The binder covers a mostly helical face of its target, an arthropod POPDC1-3 domain-containing protein. Nonpolar side chains run along this face between polar and charged ones, and a loop borders one end. The starting design, a 64-residue minibinder, lays its second and third helices against this surface, with its short first helix at the edge.

Target: MGTQVYKSLFQPLKVSRHQFKRVINCMKLIRYVKFQEIYAQEKITRVDSLSLVLSGRLVISQNGRALHIVSQHQFLDSPEWFGVSTDEFFQVSATAIEDSRVLIWHRDKLKLTIMGDQFLQAVFDHILGRDVVKKLMQVNESLSGMGNGHCIANLSDESETKPLLVVKKGEESGSITAIINRQLQGRKLHP

Starting binder: NNEEQLKGLSPEQRKMLRQLKKANPKMPKAARKVEIVLEKSAKEGRPPDQDEAKDGYEVHKEFQ

All structures and outcomes here are computed by a model, and none is measured. Each mutant is compared with the parent sequence, the best design up to that point. Residues belong to the binder unless identified as the target's.

## Positions 12 and 16

What happens when Glu12 changes to Met and Met16 to Leu? Both sit in helix 2 against the target's Lys14, and Met16 also touches the target's Leu13 and Phe119.

Predicted affinity is far lower, and the parent sequence stays. The model cannot place the mutant reliably. Branched Leu may fit less well than flexible Met, but either mutation could be responsible.

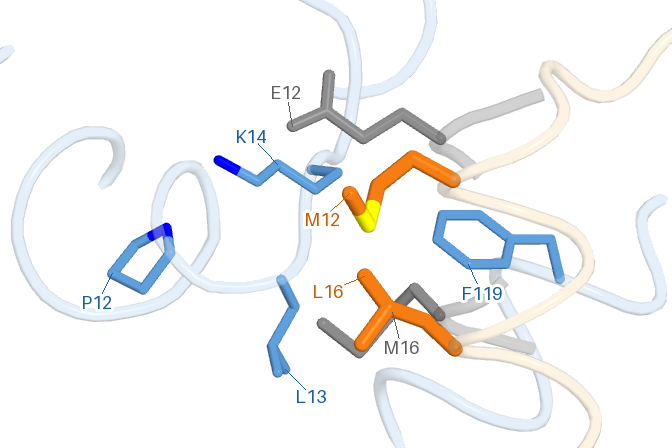
Met16 to Leu and Glu12 to Met near the target's Leu13, Lys14 and Phe119, with old side chains gray, new ones orange and target residues blue. Dashes in these pictures mark polar contacts in a single prediction; the description keeps to bonds found in a majority of the models.

## Positions 5 and 57

What do Gln5 to Glu and Tyr57 to Leu do? Gln5, in helix 1, hydrogen-bonds to the target's backbone at Gly116 and Gln118. Tyr57, in helix 3, rests against the target's Met137 and Glu141.

By the model, this mutant is less likely to bind, and it is set aside. The binder shifts, bringing Pro28 to the target's Phe82 and Ala31 to its Val132. Glu5 loses the hydrogen bonds and Leu57 retains only the target's Met137. Either loss could matter.

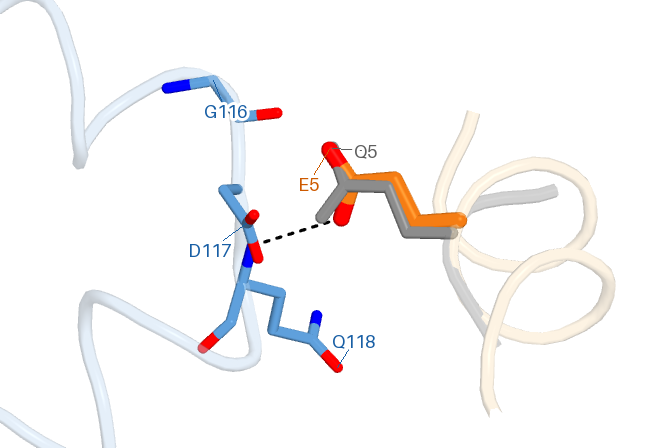
Gln5 to Glu beside the target's Gly116, Asp117 and Gln118.

## Position 16

How does Met16 to Asp fare? The methionine lies among the target's Leu13, Lys14 and Phe119.

The mutant is far less likely to bind, by the model, and is dropped. No dependable arrangement of the complex emerges. A short, charged side chain probably cannot replace Met in this largely nonpolar niche, even with a lysine nearby.

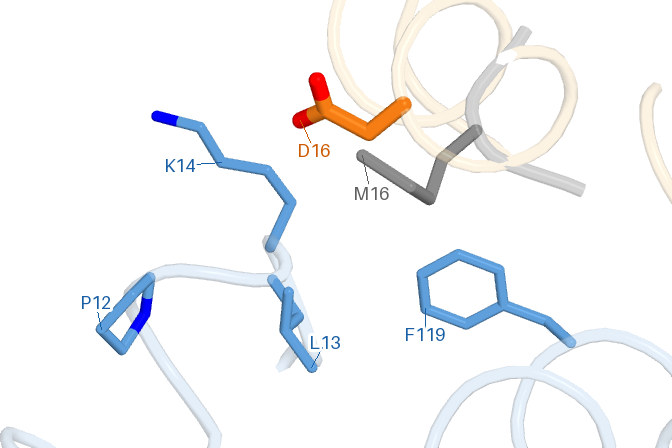
Met16 to Asp near the target's Leu13, Lys14 and Phe119.

## Position 28

What follows from Pro28 to Leu? This helix 2 proline has no consistent contact with the target.

Predicted affinity is higher, and the mutant becomes the parent sequence. Leu28 reaches the target's Phe82 and Asp125. It likely helps by covering the aromatic ring, and removing a proline may also steady the helix.

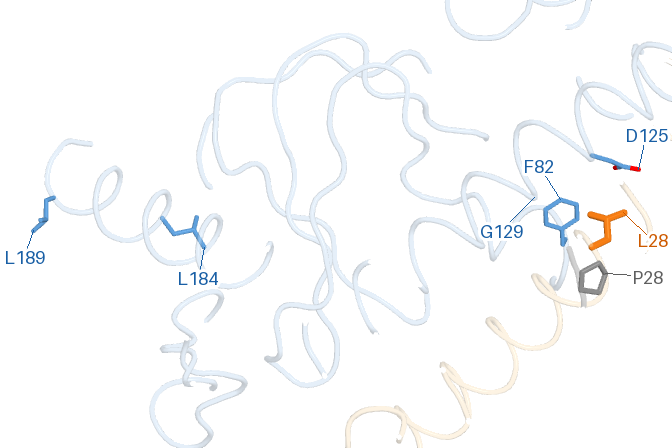
Pro28 to Leu with the target's Phe82, Asp125 and Gly129.

## Positions 20 and 53

What comes of Leu20 to Phe with Ala53 to Pro? Leu20, in helix 2, nestles against the target's Ala122, Val123 and His126. Ala53, in helix 3, only grazes the target's Leu136 and Asn140.

Predicted affinity is far lower, so neither is kept. The model finds no convincing placement. Phe may crowd its site or Pro may disrupt helix 3, and this mutant cannot separate the two.

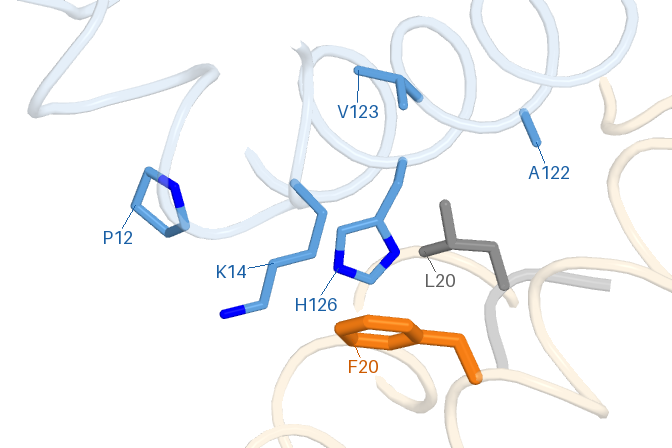
Leu20 to Phe near the target's Ala122, Val123 and His126, with the mutant overlaid on the parent's pose.

## Position 5

What does Gln5 to Arg do? The glutamine hydrogen-bonds to the target's backbone at Gly116 and Gln118.

Predicted affinity is about the same, and Gln5 stays. Arg5 lies against the target's Gly116 and still bonds to its backbone. Arg and Gln can both donate hydrogen bonds, unlike charged Glu, which may explain the tolerance.

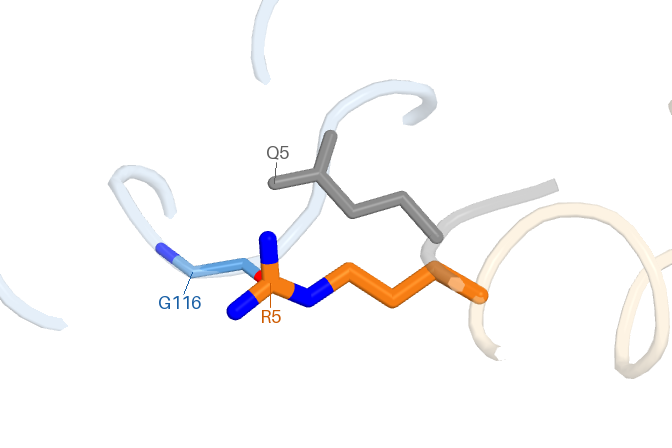
Gln5 to Arg beside the target's Gly116, with the parent overlaid on the mutant's pose.

## Positions 24 and 53

How do Asn24 to His and Ala53 to Ser fare together? Asn24, in helix 2, hydrogen-bonds to the target's His126 and the backbone of its Ala122. Ala53 brushes the target's Leu136 and Asn140.

The model rates binding far less likely, and the mutant is discarded. Its position on the target is uncertain. A bulkier ring may spoil the hydrogen bonds of Asn24, though Ser53 could also contribute.

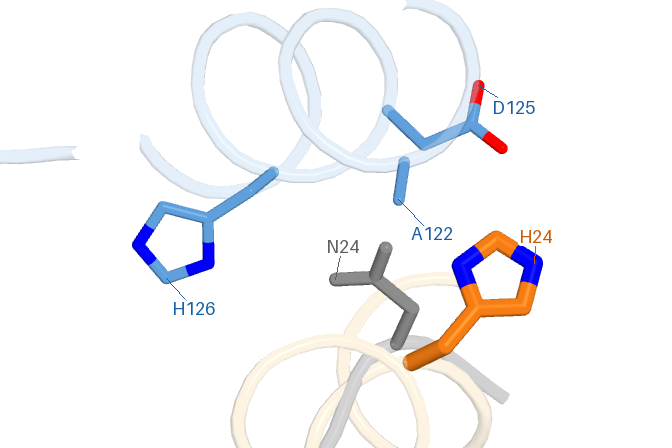
Asn24 to His near the target's Ala122, Asp125 and His126.

## Position 64

What is the effect of Gln64 to Ala? This last residue, just beyond helix 3, makes no lasting target contact.

Predicted affinity is essentially unchanged, and the parent sequence stands. Ala64 skims the target's Arg130, while the binder shifts and His60 leaves the target's Met137. The glutamine apparently contributes little.

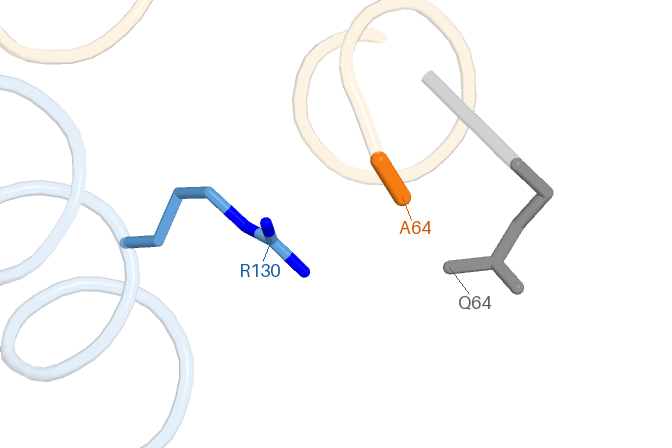
Gln64 to Ala near the target's Arg130, with the parent overlaid on the mutant's pose.

## Positions 35 and 39

What happens with Glu35 to Ser and Glu39 to His, both in helix 2? Glu35 just brushes the target's Pro79, and Glu39 has no regular partner.

Predicted affinity is far higher, making this the new parent sequence. Ser35 sits against the target's Pro79 and hydrogen-bonds to its backbone, while His39 meets the target's Gln91. The binder shifts: Ala31 and Arg32 gain the target's Phe82 and Ala53 its Leu136, while Asn24 and Met27 ease away from its His126. Removing negative charges near the target's Glu80 may let the helix settle closer, but neither mutation is tested alone.

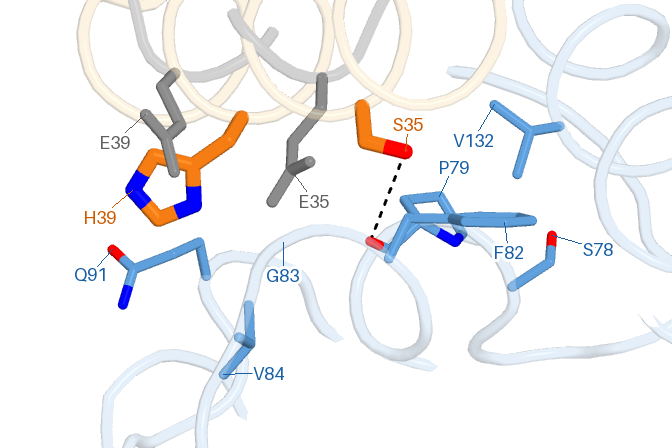
Glu35 to Ser and Glu39 to His with the target's Pro79, Phe82 and Gln91.

## Positions 12, 46 and 64

What do Glu12 to Lys, Arg46 to Lys and Gln64 to Phe do? Glu12 now only grazes the target's Lys14, and Gln64 its Arg130. Arg46, in the loop after helix 2, has no stable contact.

By the model, binding is more likely, and all three carry forward. Phe64 lies against the target's Arg130, Val133 and Lys134, and Ala31 gains the target's Val132. Both new lysines make only glancing contact. The ring is the likeliest contributor, since it can cover valine and the hydrocarbon stems of basic side chains, but its effect is not isolated.

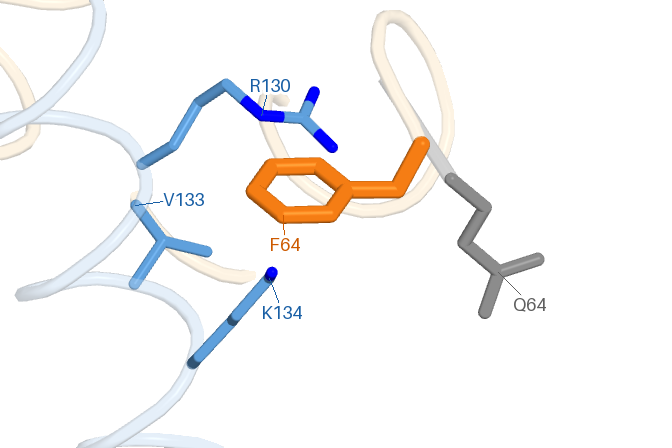
Gln64 to Phe with the target's Arg130, Val133 and Lys134.

## Position 57

What does Tyr57 to Leu do by itself? The tyrosine now touches the target's Leu136 and Met137 and hydrogen-bonds to its Asn140.

Predicted affinity is lower, so Tyr57 remains. Leu keeps the nonpolar contacts but cannot make the hydrogen bond, and Arg32 loses the target's Phe82. With the earlier Leu57 mutant, this suggests that tyrosine's reach and hydroxyl are useful.

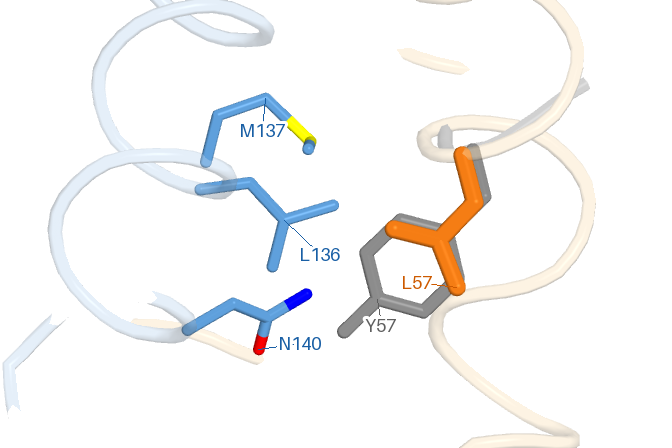
Tyr57 to Leu with the target's Leu136, Met137 and Asn140.

## Positions 34, 38 and 43

What results from Val34 to Ile, Leu38 to Glu and Lys43 to Leu in helix 2? Val34 touches the target's Val132 and Leu136, and Leu38 its Leu136 and Val139. The backbone of Lys43 hydrogen-bonds to the target's Gln62.

The mutant is less likely to bind, by the model, and is not kept. The binder shifts, Ile34 makes only faint contact, and the backbone bond disappears. Glu38 lies instead against the target's Asn140, Leu143 and Thr177. Charge probably suits the original nonpolar patch poorly, though the other mutations may share the cost.

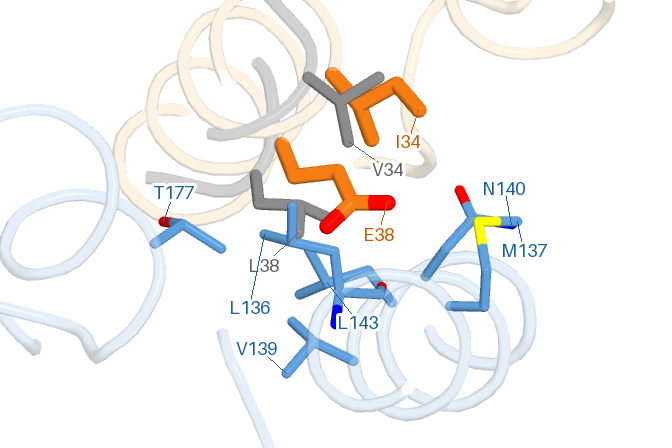
Leu38 to Glu and Val34 to Ile near the target's Leu136, Val139, Asn140 and Leu143, with the parent overlaid on the mutant's pose.

## Positions 6 and 63

How do Leu6 to Met and Phe63 to Leu fare? Leu6, in helix 1, skims the target's Gln118. Phe63, in helix 3, hydrogen-bonds through its backbone to the target's Arg130.

Predicted affinity is lower, and both are dropped. Met6 finds no consistent partner. Leu63 touches the target's Arg130 without the hydrogen bond, while Phe64 loses the target's Val133 and Asn24 its bond to the target's His126. The ring at 63 may help position the binder's tail, although Met6 is not ruled out.

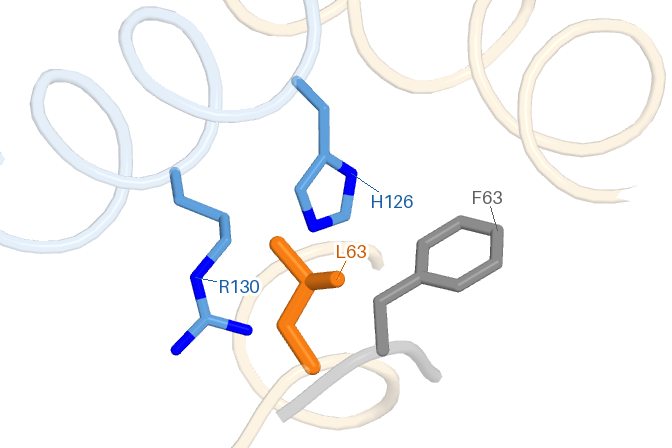
Phe63 to Leu near the target's His126 and Arg130.

## Positions 50, 60 and 64

What follows from Gln50 to Tyr, His60 to Val and Phe64 to Gln? In helix 3, Gln50 brushes the target's Asn140 and His60 touches its Val133 and Met137. Phe64 covers the target's Arg130, Val133 and Lys134.

The model finds binding less likely, and the parent sequence holds. Tyr50 reaches the target's Leu136 and Val139, but Leu38 loses them. Val60 keeps the histidine's partners and adds the target's Lys134, while Gln64 only grazes its Arg130. Displacing Leu38 and removing the terminal ring are both plausible costs.

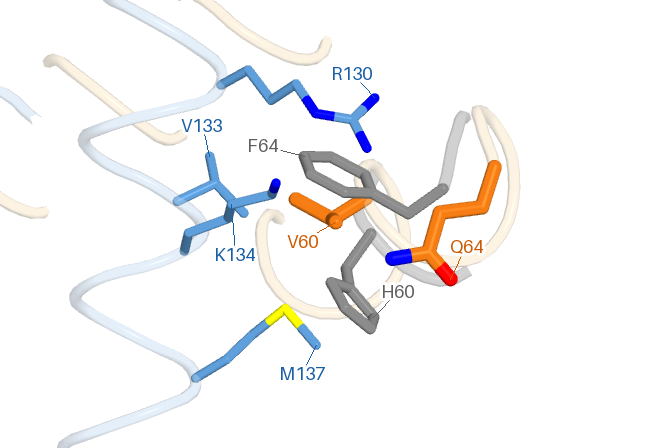
His60 to Val and Phe64 to Gln with the target's Arg130, Val133, Lys134 and Met137.

## Positions 15, 53 and 60

What do Lys15 to Glu, Ala53 to Met and His60 to Leu do? Lys15, in helix 2, has no steady partner. Ala53 touches the target's Leu136, and His60 its Val133 and Met137.

Predicted affinity is far lower, and none carries forward. Glu15 remains unengaged, Leu60 keeps the same partners, and Met53 adds the target's Met137 and Asn140. Elsewhere, Asn24, Ala31 and Arg32 lose contacts. Met may wedge the surfaces apart, but the contacts do not clearly explain so large a drop.

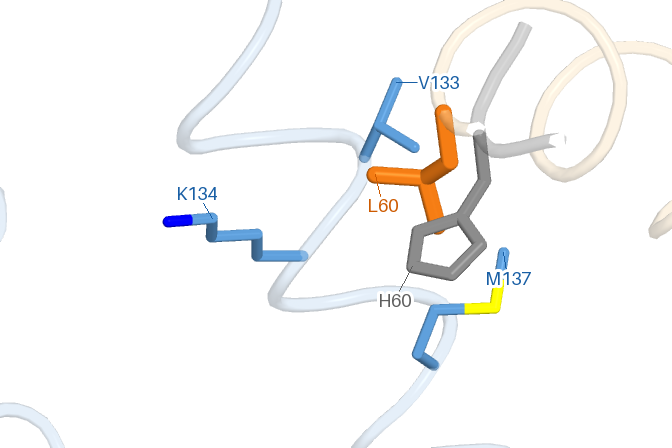
His60 to Leu with the target's Val133, Lys134 and Met137.

## Positions 60 and 64

What happens when His60 to Leu accompanies Phe64 to Gln? Both original residues touch the target's Val133; His60 also meets its Met137, and Phe64 its Arg130 and Lys134.

This mutant is less likely to bind, by the model, and is set aside. Leu60 preserves the contacts there, but Gln64 disengages and Lys43 loses its backbone bond to the target's Gln62. This again suggests that Phe64 is useful, without excluding a cost from Leu60.

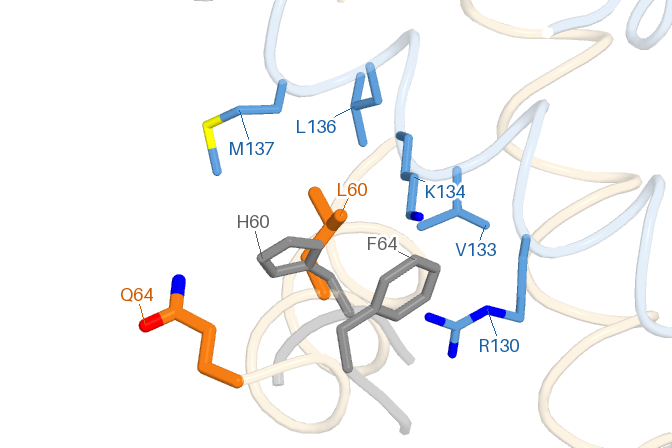
His60 to Leu and Phe64 to Gln with the target's Arg130, Val133, Lys134 and Met137.

## Position 60

What is the effect of His60 to Tyr? The histidine rests against the target's Val133 and Met137.

Predicted affinity hardly changes, and His60 stays. Tyr60 touches the same residues, suggesting that either ring serves.

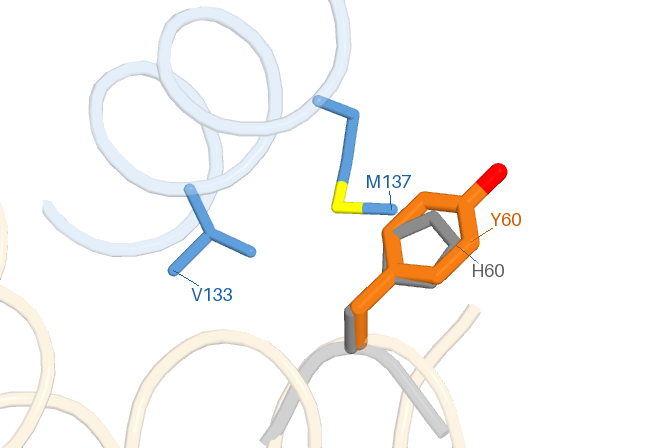
His60 to Tyr with the target's Val133 and Met137.

## What this target wants

The best design carries Glu12 to Lys, Pro28 to Leu, Glu35 to Ser, Glu39 to His, Arg46 to Lys and Gln64 to Phe. Its predicted affinity is far higher than the starting design's, and the model is confident about its interface.

Final binder: NNEEQLKGLSPKQRKMLRQLKKANPKMLKAARKVSIVLHKSAKEGKPPDQDEAKDGYEVHKEFF

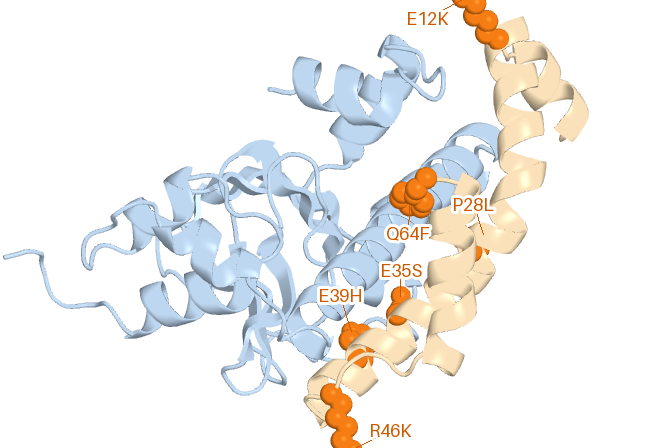
The final complex, with the target pale blue, the binder pale orange and side chains that differ from the start as orange spheres.

The predictions favor nonpolar side chains along helix 2: Met16 by the target's Leu13 and Phe119, Leu20 by its Val123, Leu28 on its Phe82, and Val34 and Leu38 around its Leu136. They favor polar partners alongside these, with a hydrogen-bond donor at 5, Asn24 at the target's His126, and Ser35 with His39 near its Pro79, Glu80 and Gln91. Toward the binder's end, they favor rings: Tyr57 bonding to the target's Asn140, His or Tyr at 60, Phe63, and Phe64 over the target's Val133.

The clearest things to avoid, by the model, are Asp at 16 and Leu at 57. Mutants with acidic residues at 35 and 39, Glu at 38, larger residues at 20 or 24, or replacements for Ala53 also have lower predicted affinity than the designs they are compared with, though that evidence comes only from combined mutations.